User: How does this 79-residue minibinder sit on its target, the phage replisome organizer protein from Lactococcus lactis?

Target: MRGDKRREEERREDKKREEETENLFDNYFQIFSEFTKGIKPQPRIDAMHEFAELSPEQRSEAITGAKNYILWYQNSGNDIKFSKNAAVFLKDMIFIDYQEIPEEQSGYDPELGF

Starting design: QPPYPGFSLEELKKISAIYAKRGAKKLEEVLGKGKFEKILDKIDENFLDYLKEFEEAYKKGKPFNILKNIKKMLKKALQ

Here is the predicted structure of the unmutated complex.
Amino acid sequence: MRGDKRREEERREDKKREEETENLFDNYFQIFSEFTKGIKPQPRIDAMHEFAELSPEQRSEAITGAKNYILWYQNSGNDIKFSKNAAVFLKDMIFIDYQEIPEEQSGYDPELGF
Amino acid sequence: QPPYPGFSLEELKKISAIYAKRGAKKLEEVLGKGKFEKILDKIDENFLDYLKEFEEAYKKGKPFNILKNIKKMLKKALQ
Repeated sequence: MRGDKRREEERREDKKREEETENLFDNYFQIFSEFTKGIKPQPRIDAMHEFAELSPEQRSEAITGAKNYILWYQNSGNDIKFSKNAAVFLKDMIFIDYQEIPEEQSGYDPELGF
Repeated sequence: QPPYPGFSLEELKKISAIYAKRGAKKLEEVLGKGKFEKILDKIDENFLDYLKEFEEAYKKGKPFNILKNIKKMLKKALQ
């Protein structure tokens, strides 16, 4: 009786954790898929496997990093098709370097002096 | 293609303000405090105009390069 309630409570906690992970992944993946929509597909299955390997803290960092990476990339003016994809971004831990709002990277402007 | 996916309009306005503040600080370093103080009100006015243009582009889903337009906003204060 007592062991059965404890096991059911653990099962509900596990399901809640899995649903939170899936929701976080959907948010993460949507950032990349929207960024490259109509240009190149994103590898959903590979990205999902990489995301599941992250710690809970790293999953949050991956979302923050994805947003800032794409901000950086769009500001650079580089061709979107050469951007890192959602799976490589996680596998290579690139998000670690994108936790802050990126520095300016536009070309020097002689009228401004910077 | 929406510019800057994953960010809300309010988050992008805050990011724009961050870039404007950083750019204004660099401009102060280039001009010196005296010349910079003379254009500060113009910078503030031009930033409000920038936000109107950005919000319109965001609502229409049109491309808008934040850094390019922040630099343009600062240059207008030098004219």

Model: All structures and binding effects here are computed, with nothing measured in an assay. The binder's opening loop lays Y4, P5 and F7 against the target's helices, while its G6 backbone hydrogen-bonds to target K67. Binder helix 1 follows the target's C-terminal loop: Y19 lies against target I101 and E104, and K26 and L27 meet target F114. From binder helix 3, K71 and K75 reach the same acidic tail. This design is the initial reference.

User: What do Q1L in the opening loop and K75N in helix 3 do?

Model: Predicted binding is reduced. Binder Q1 only grazes the target, whereas K75 lies against target D109, E111 and L112 and forms a salt bridge with D109. Losing that charge may be the cost, but the replacements come together and the mutant cannot be placed reliably.

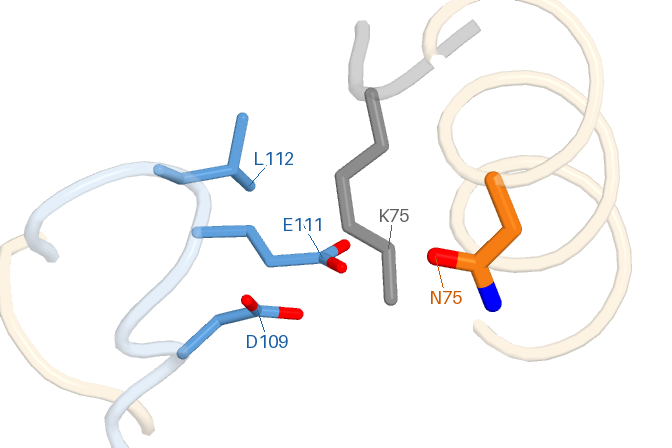
K75N, overlaid on the reference pose near target D109, E111 and L112, with the old side chain gray, the new one orange and target residues blue. These views use one predicted model apiece and draw its polar contacts as dashes; the text counts only contacts that most of the models share.

User: What about G6Y in the opening loop?

Model: Predicted binding is essentially unchanged. Tyrosine rests on target I70 but gives up the backbone hydrogen bond to target K67, and binder Y4 loses its hydrogen bonds to target Q74 and N75. New contacts from helix 1 to target I101 may help offset this.

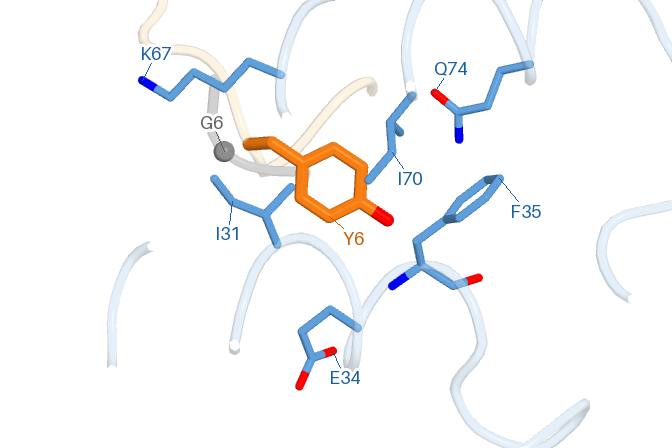
G6Y beside target I31, E34, F35, K67, I70 and Q74.

User: And G6W, together with Y19L in helix 1?

Model: The predicted effect is about neutral. Tryptophan trades the bond to target K67 for broad packing across target I31, E34, F35, I70 and Q74, while binder P5 loses F35 and I70. Leucine keeps target I101 but loses E104 and the hydrogen bond to the P102 backbone. A gain at one site could be masking a loss at the other.

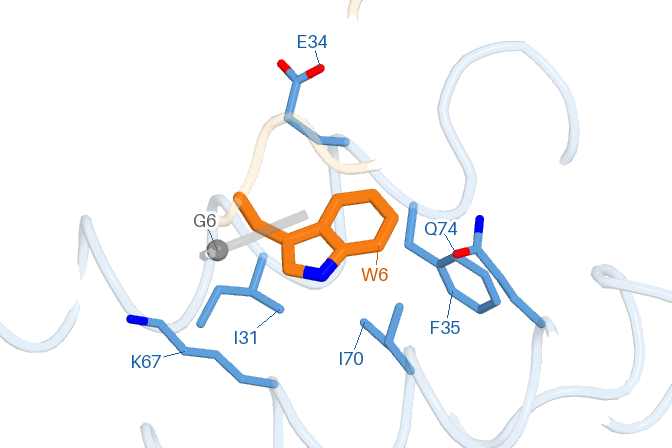
G6W with target I31, E34, F35, K67, I70 and Q74.

User: How does P3L in the opening loop fare?

Model: Expected affinity stays about the same. Leucine, like proline, only brushes target Q74, and the starting design remains the reference.

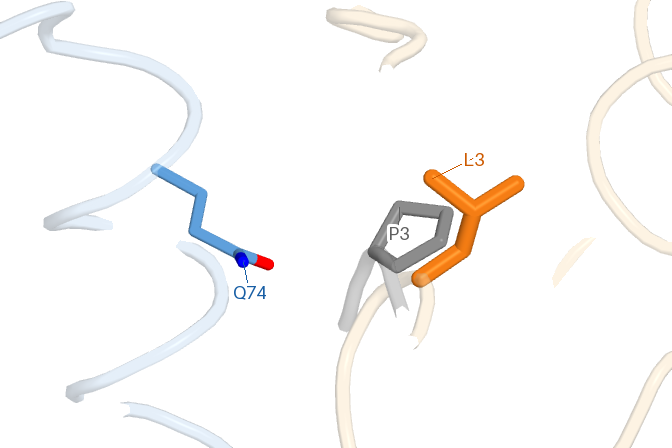
P3L next to target Q74.

User: What comes of pairing G6Q with Y19I?

Model: This mutant is a poorer predicted binder. Its placement is too uncertain to show new contacts. Isoleucine has no hydroxyl to offer the backbone of target P102, and glutamine may not compensate as tryptophan perhaps does, but neither replacement can be singled out.

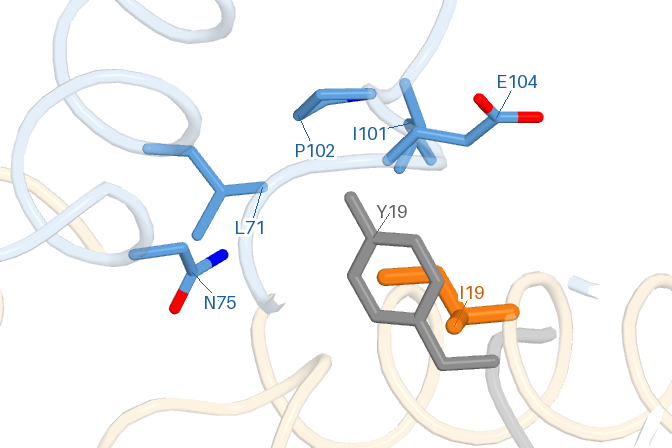
Y19I with target L71, N75, I101, P102 and E104.

User: What happens with G23S in helix 1?

Model: It is predicted to stabilize the complex. Glycine hardly reaches target F114, while serine sits against it, probably filling a small gap beside the aromatic residue. Binder K75 also gains a salt bridge to target E111. This mutant becomes the reference.

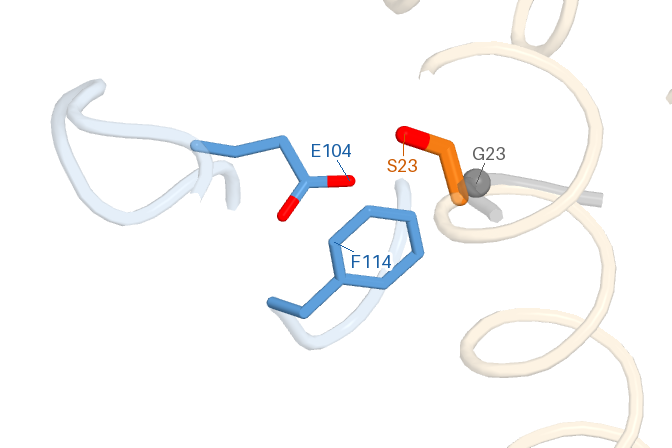
G23S near target E104 and F114.

User: How about L67M and I70L, both in helix 3?

Model: Predicted binding is improved, and both replacements join the reference. Binder L67 lies against target N75, E104 and Q105, whereas methionine meets E104 and S106, so its longer, flexible chain may follow the tail more closely. Binder position 70 has no lasting contact with the target as either residue, but could adjust how the helix sits. Binder K71 gains packing with target S106, as does binder L74 with target L112. The credit belongs to the pair.

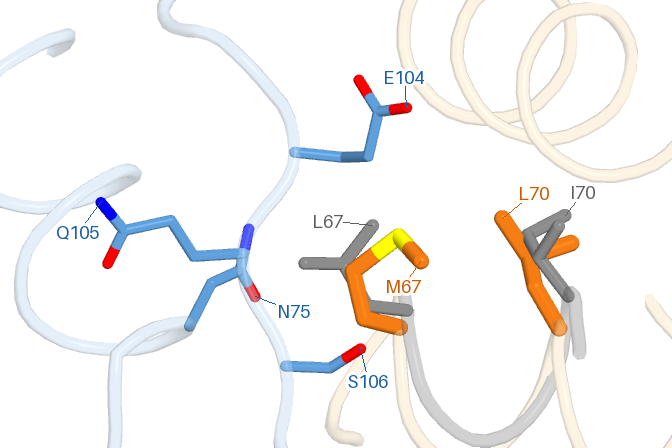
L67M and I70L with target N75, E104, Q105 and S106.

User: What does the charge reversal E45K in helix 2 do?

Model: It leaves predicted binding much as it is. Neither glutamate nor lysine holds a contact with the target, so the position is probably too remote for its charge to matter.

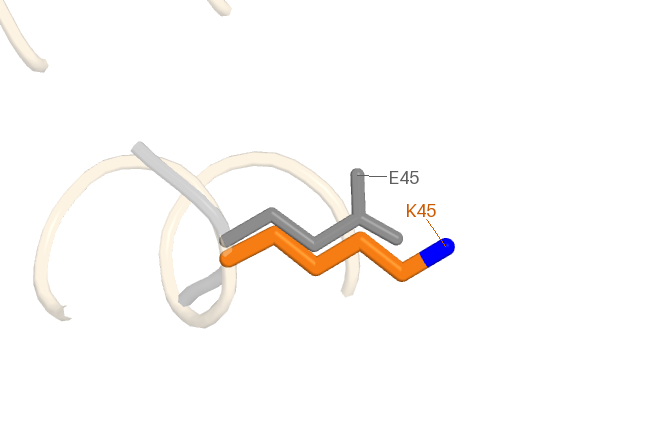
E45K, with no target residue near enough to be drawn.

User: And Y4L combined with Y19N?

Model: The predicted effect is strongly negative. In the reference, binder Y4 lies on target L71 and Q74 and hydrogen-bonds to N75. Binder Y19 covers target I101, E103 and E104 and bonds to the P102 backbone. The mutant has no dependable placement, but the shorter side chains are unlikely to match tyrosine's combination of a broad ring and a polar tip. How the loss divides between the two sites is unknown.

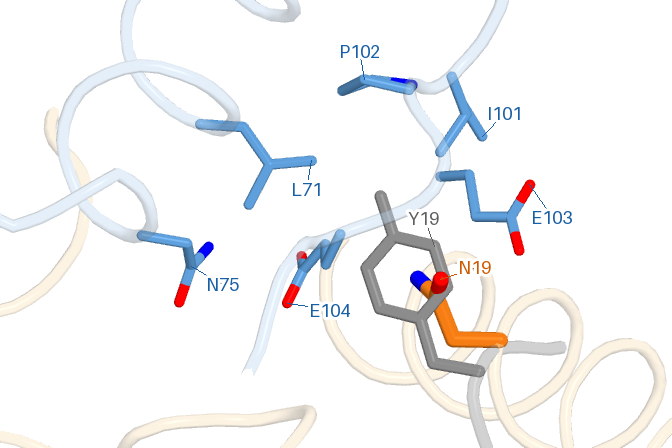
Y19N with target L71, N75, I101, P102, E103 and E104.

User: What is the effect of P2E in the opening loop?

Model: Predicted binding is about unchanged. Proline only skims target E34, and glutamate puts a like charge near it. That might be expected to repel, but a side chain so near the end of the binder may have room to turn toward water.

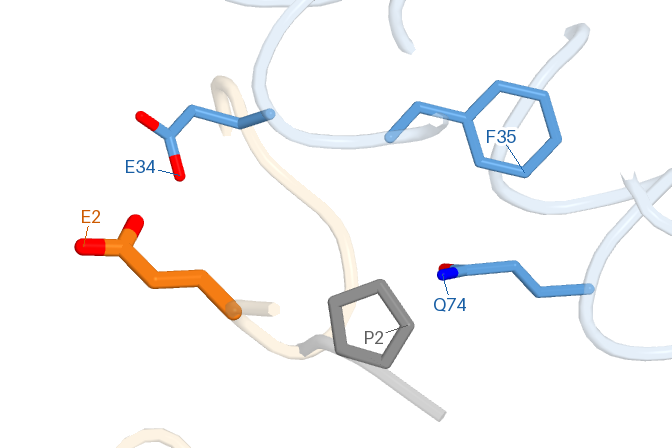
P2E near target E34, F35 and Q74.

User: What about P2N together with P3L?

Model: This is a far better predicted binder, and it becomes the reference. Asparagine makes no persistent contact, but leucine now lies against target Q74 and hydrogen-bonds to it through its own backbone, where proline barely reaches. Binder Y19 gains target L71, and the backbone of binder M67 bonds to target N75, although binder K71 loses packing with target S106. Since P3L alone is neutral in the starting design, removing both prolines may let the loop settle differently. The replacements adopted in between could also contribute.

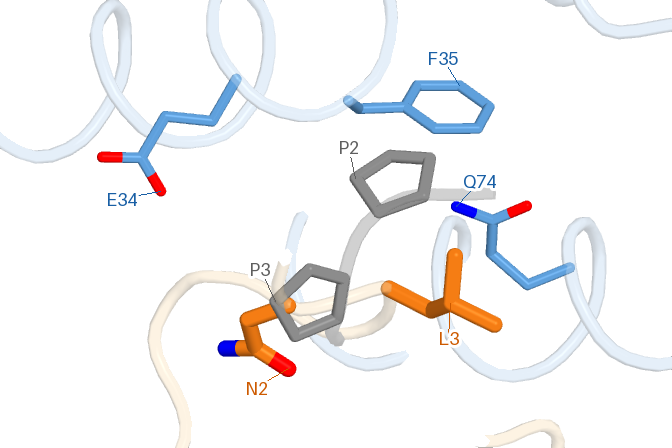
P3L and P2N with target E34, F35 and Q74.

User: How does R22H in helix 1 compare?

Model: There is little change in expected affinity. Arginine forms a salt bridge with target E104, and histidine substitutes a hydrogen bond while still resting against it. Either polar contact seems adequate, and the reference keeps R22.

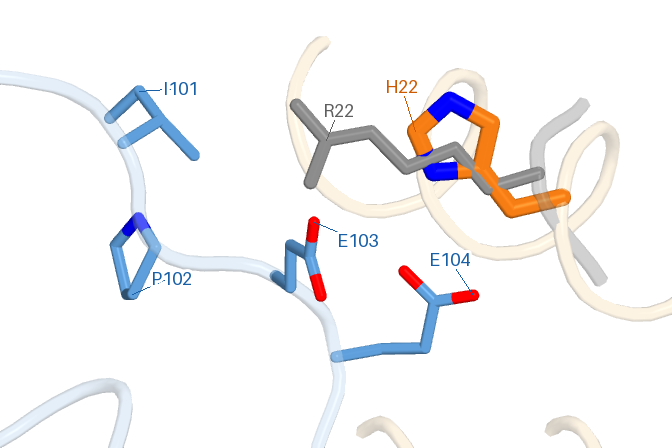
R22H beside target I101, P102, E103 and E104.

User: What do I66Y and K71E in helix 3 do?

Model: They are predicted to destabilize the complex greatly. Binder K71 hydrogen-bonds to target S106 and the backbones of G107 and F114, and lies along L112 and F114. Glutamate loses all of this and brings a negative charge close to target D109. Binder S23, K26 and V30 lose contacts with the tail too. Tyrosine at 66 adds packing with target L71 and N75 and a hydrogen bond to N75, so the charge reversal is the likelier cause, though it is not isolated.

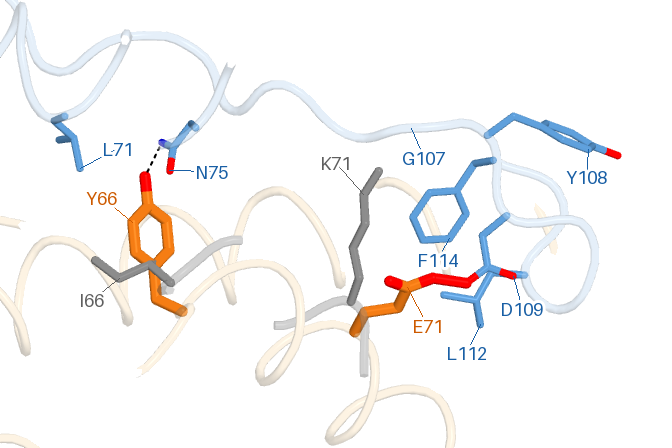
K71E and I66Y with target L71, N75, G107, Y108, D109, L112 and F114.

User: And Y19K with M67F?

Model: Predicted binding is sharply reduced. Lysine keeps the bond to the target P102 backbone and forms a salt bridge with E104, but loses the ring's packing against target L71 and I101. Binder R22 and K26 lose their own salt bridges to E104, suggesting competition for one carboxylate. Phenylalanine keeps methionine's packing partners, but the backbone bond to target N75 disappears, so both replacements may contribute.

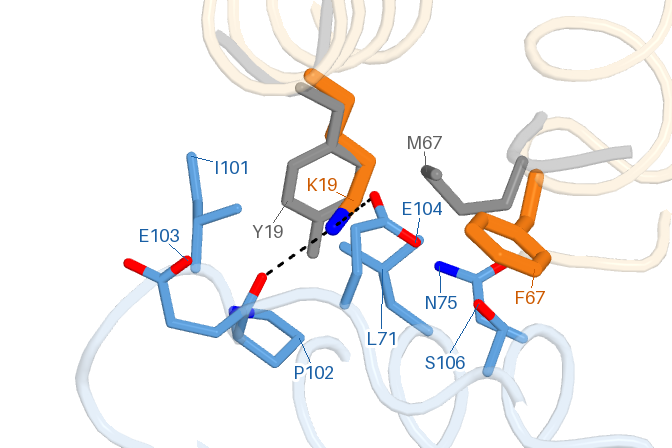
Y19K and M67F with target L71, N75, I101, P102, E103, E104 and S106.

User: What follows from L3N and Y19L?

Model: The pair is expected to reduce affinity substantially. Asparagine retains the backbone bond to target Q74 without the packing. Leucine at 19 makes only glancing contacts and cannot supply the hydrogen bond to target P102. Y19L is tolerated alongside G6W, so its cost may depend on the surrounding design, or L3N may account for much of this loss.

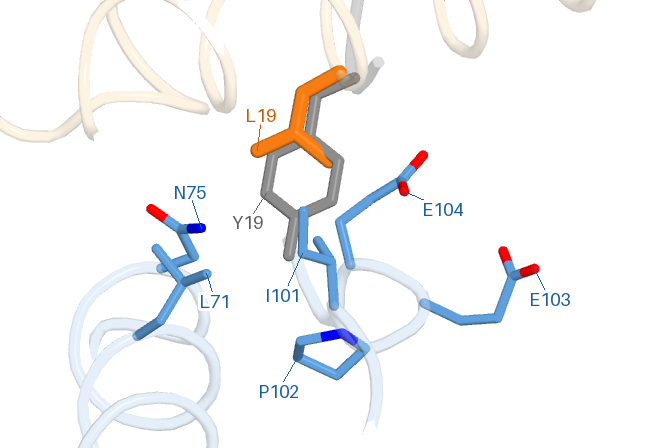
Y19L with target L71, N75, I101, P102, E103 and E104.

User: How does L78M at the end of helix 3 fare?

Model: The predicted effect is roughly neutral. Both side chains just brush target E111 and L112, so there is probably little to gain or lose at this edge.

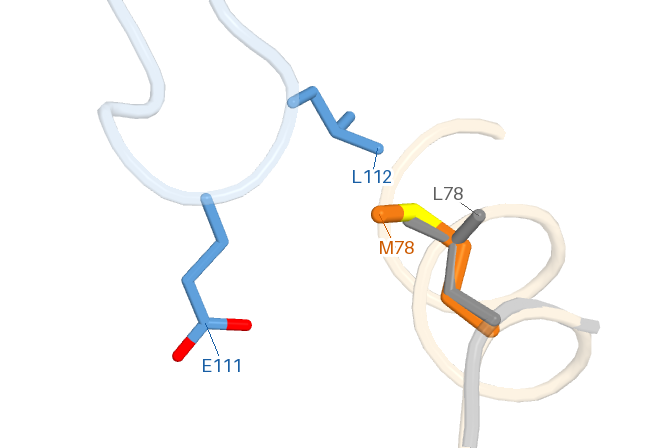
L78M near target E111 and L112.

User: What about P5G and R22I?

Model: This mutant is a much poorer predicted binder. Binder P5 nestles among target I31, E34, F35 and I70, a largely hydrophobic patch that glycine has no side chain to fill. Binder L3 loses target Q74 and binder Y4 loses target L71, suggesting a shifted loop. Isoleucine at 22 also gives up the salt bridge and packing with target E104. A few new contacts appear elsewhere, but evidently do not compensate.

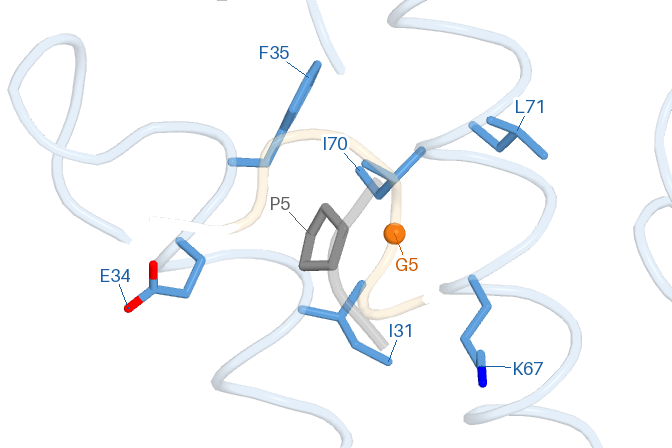
P5G with target I31, E34, F35, K67, I70 and L71.

User: And L3P, along with V30R in helix 1?

Model: Predicted binding is greatly reduced. Proline keeps a backbone bond to target Q74 but loses leucine's packing there. Arginine exchanges valine's contact with target G113 for packing against L112 and a hydrogen bond to its backbone. These modest changes do not fully explain so large a drop, though proline may restrict the loop's shape.

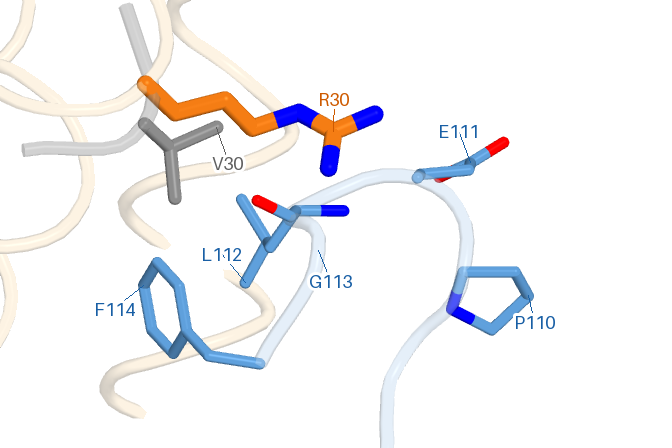
V30R with target P110, E111, L112, G113 and F114.

User: Which design is best overall?

Model: It is the reference carrying P2N, P3L, G23S, L67M and I70L, a far better predicted binder than the start, with a confidently modelled interface.

Final design: QNLYPGFSLEELKKISAIYAKRSAKKLEEVLGKGKFEKILDKIDENFLDYLKEFEEAYKKGKPFNIMKNLKKMLKKALQ

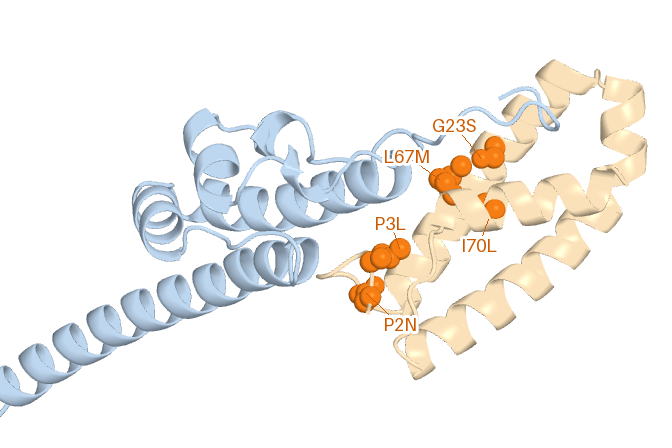
The whole final complex, with the target pale blue, the binder pale orange and the side chains that differ from the start as orange spheres.

User: What does this target want from a binder?

Model: The predictions favor holding both the target's helices and its acidic tail. In the binder's opening loop, that means leucine at 3 against target Q74, accompanied by asparagine at 2, tyrosine at 4 for target L71 and N75, and proline at 5 in the hydrophobic patch.

In helix 1, they favor tyrosine at 19, which combines packing against target L71 and I101 with a hydrogen bond to P102. Basic or hydrogen-bonding side chains at 22 and 26 suit target E104, and serine at 23 fits against target F114. In helix 3, they favor methionine at 67 paired with leucine at 70, and lysines at 71 and 75 for the tail's backbone and carboxylates.

The things to avoid are inferred from paired replacements: an acid at binder position 71, loss of the charge at 75, removal of the tyrosine rings, glycine at 5, and loss of leucine's packing at 3. Single replacements at the margins, such as positions 45 and 78, make little predicted difference.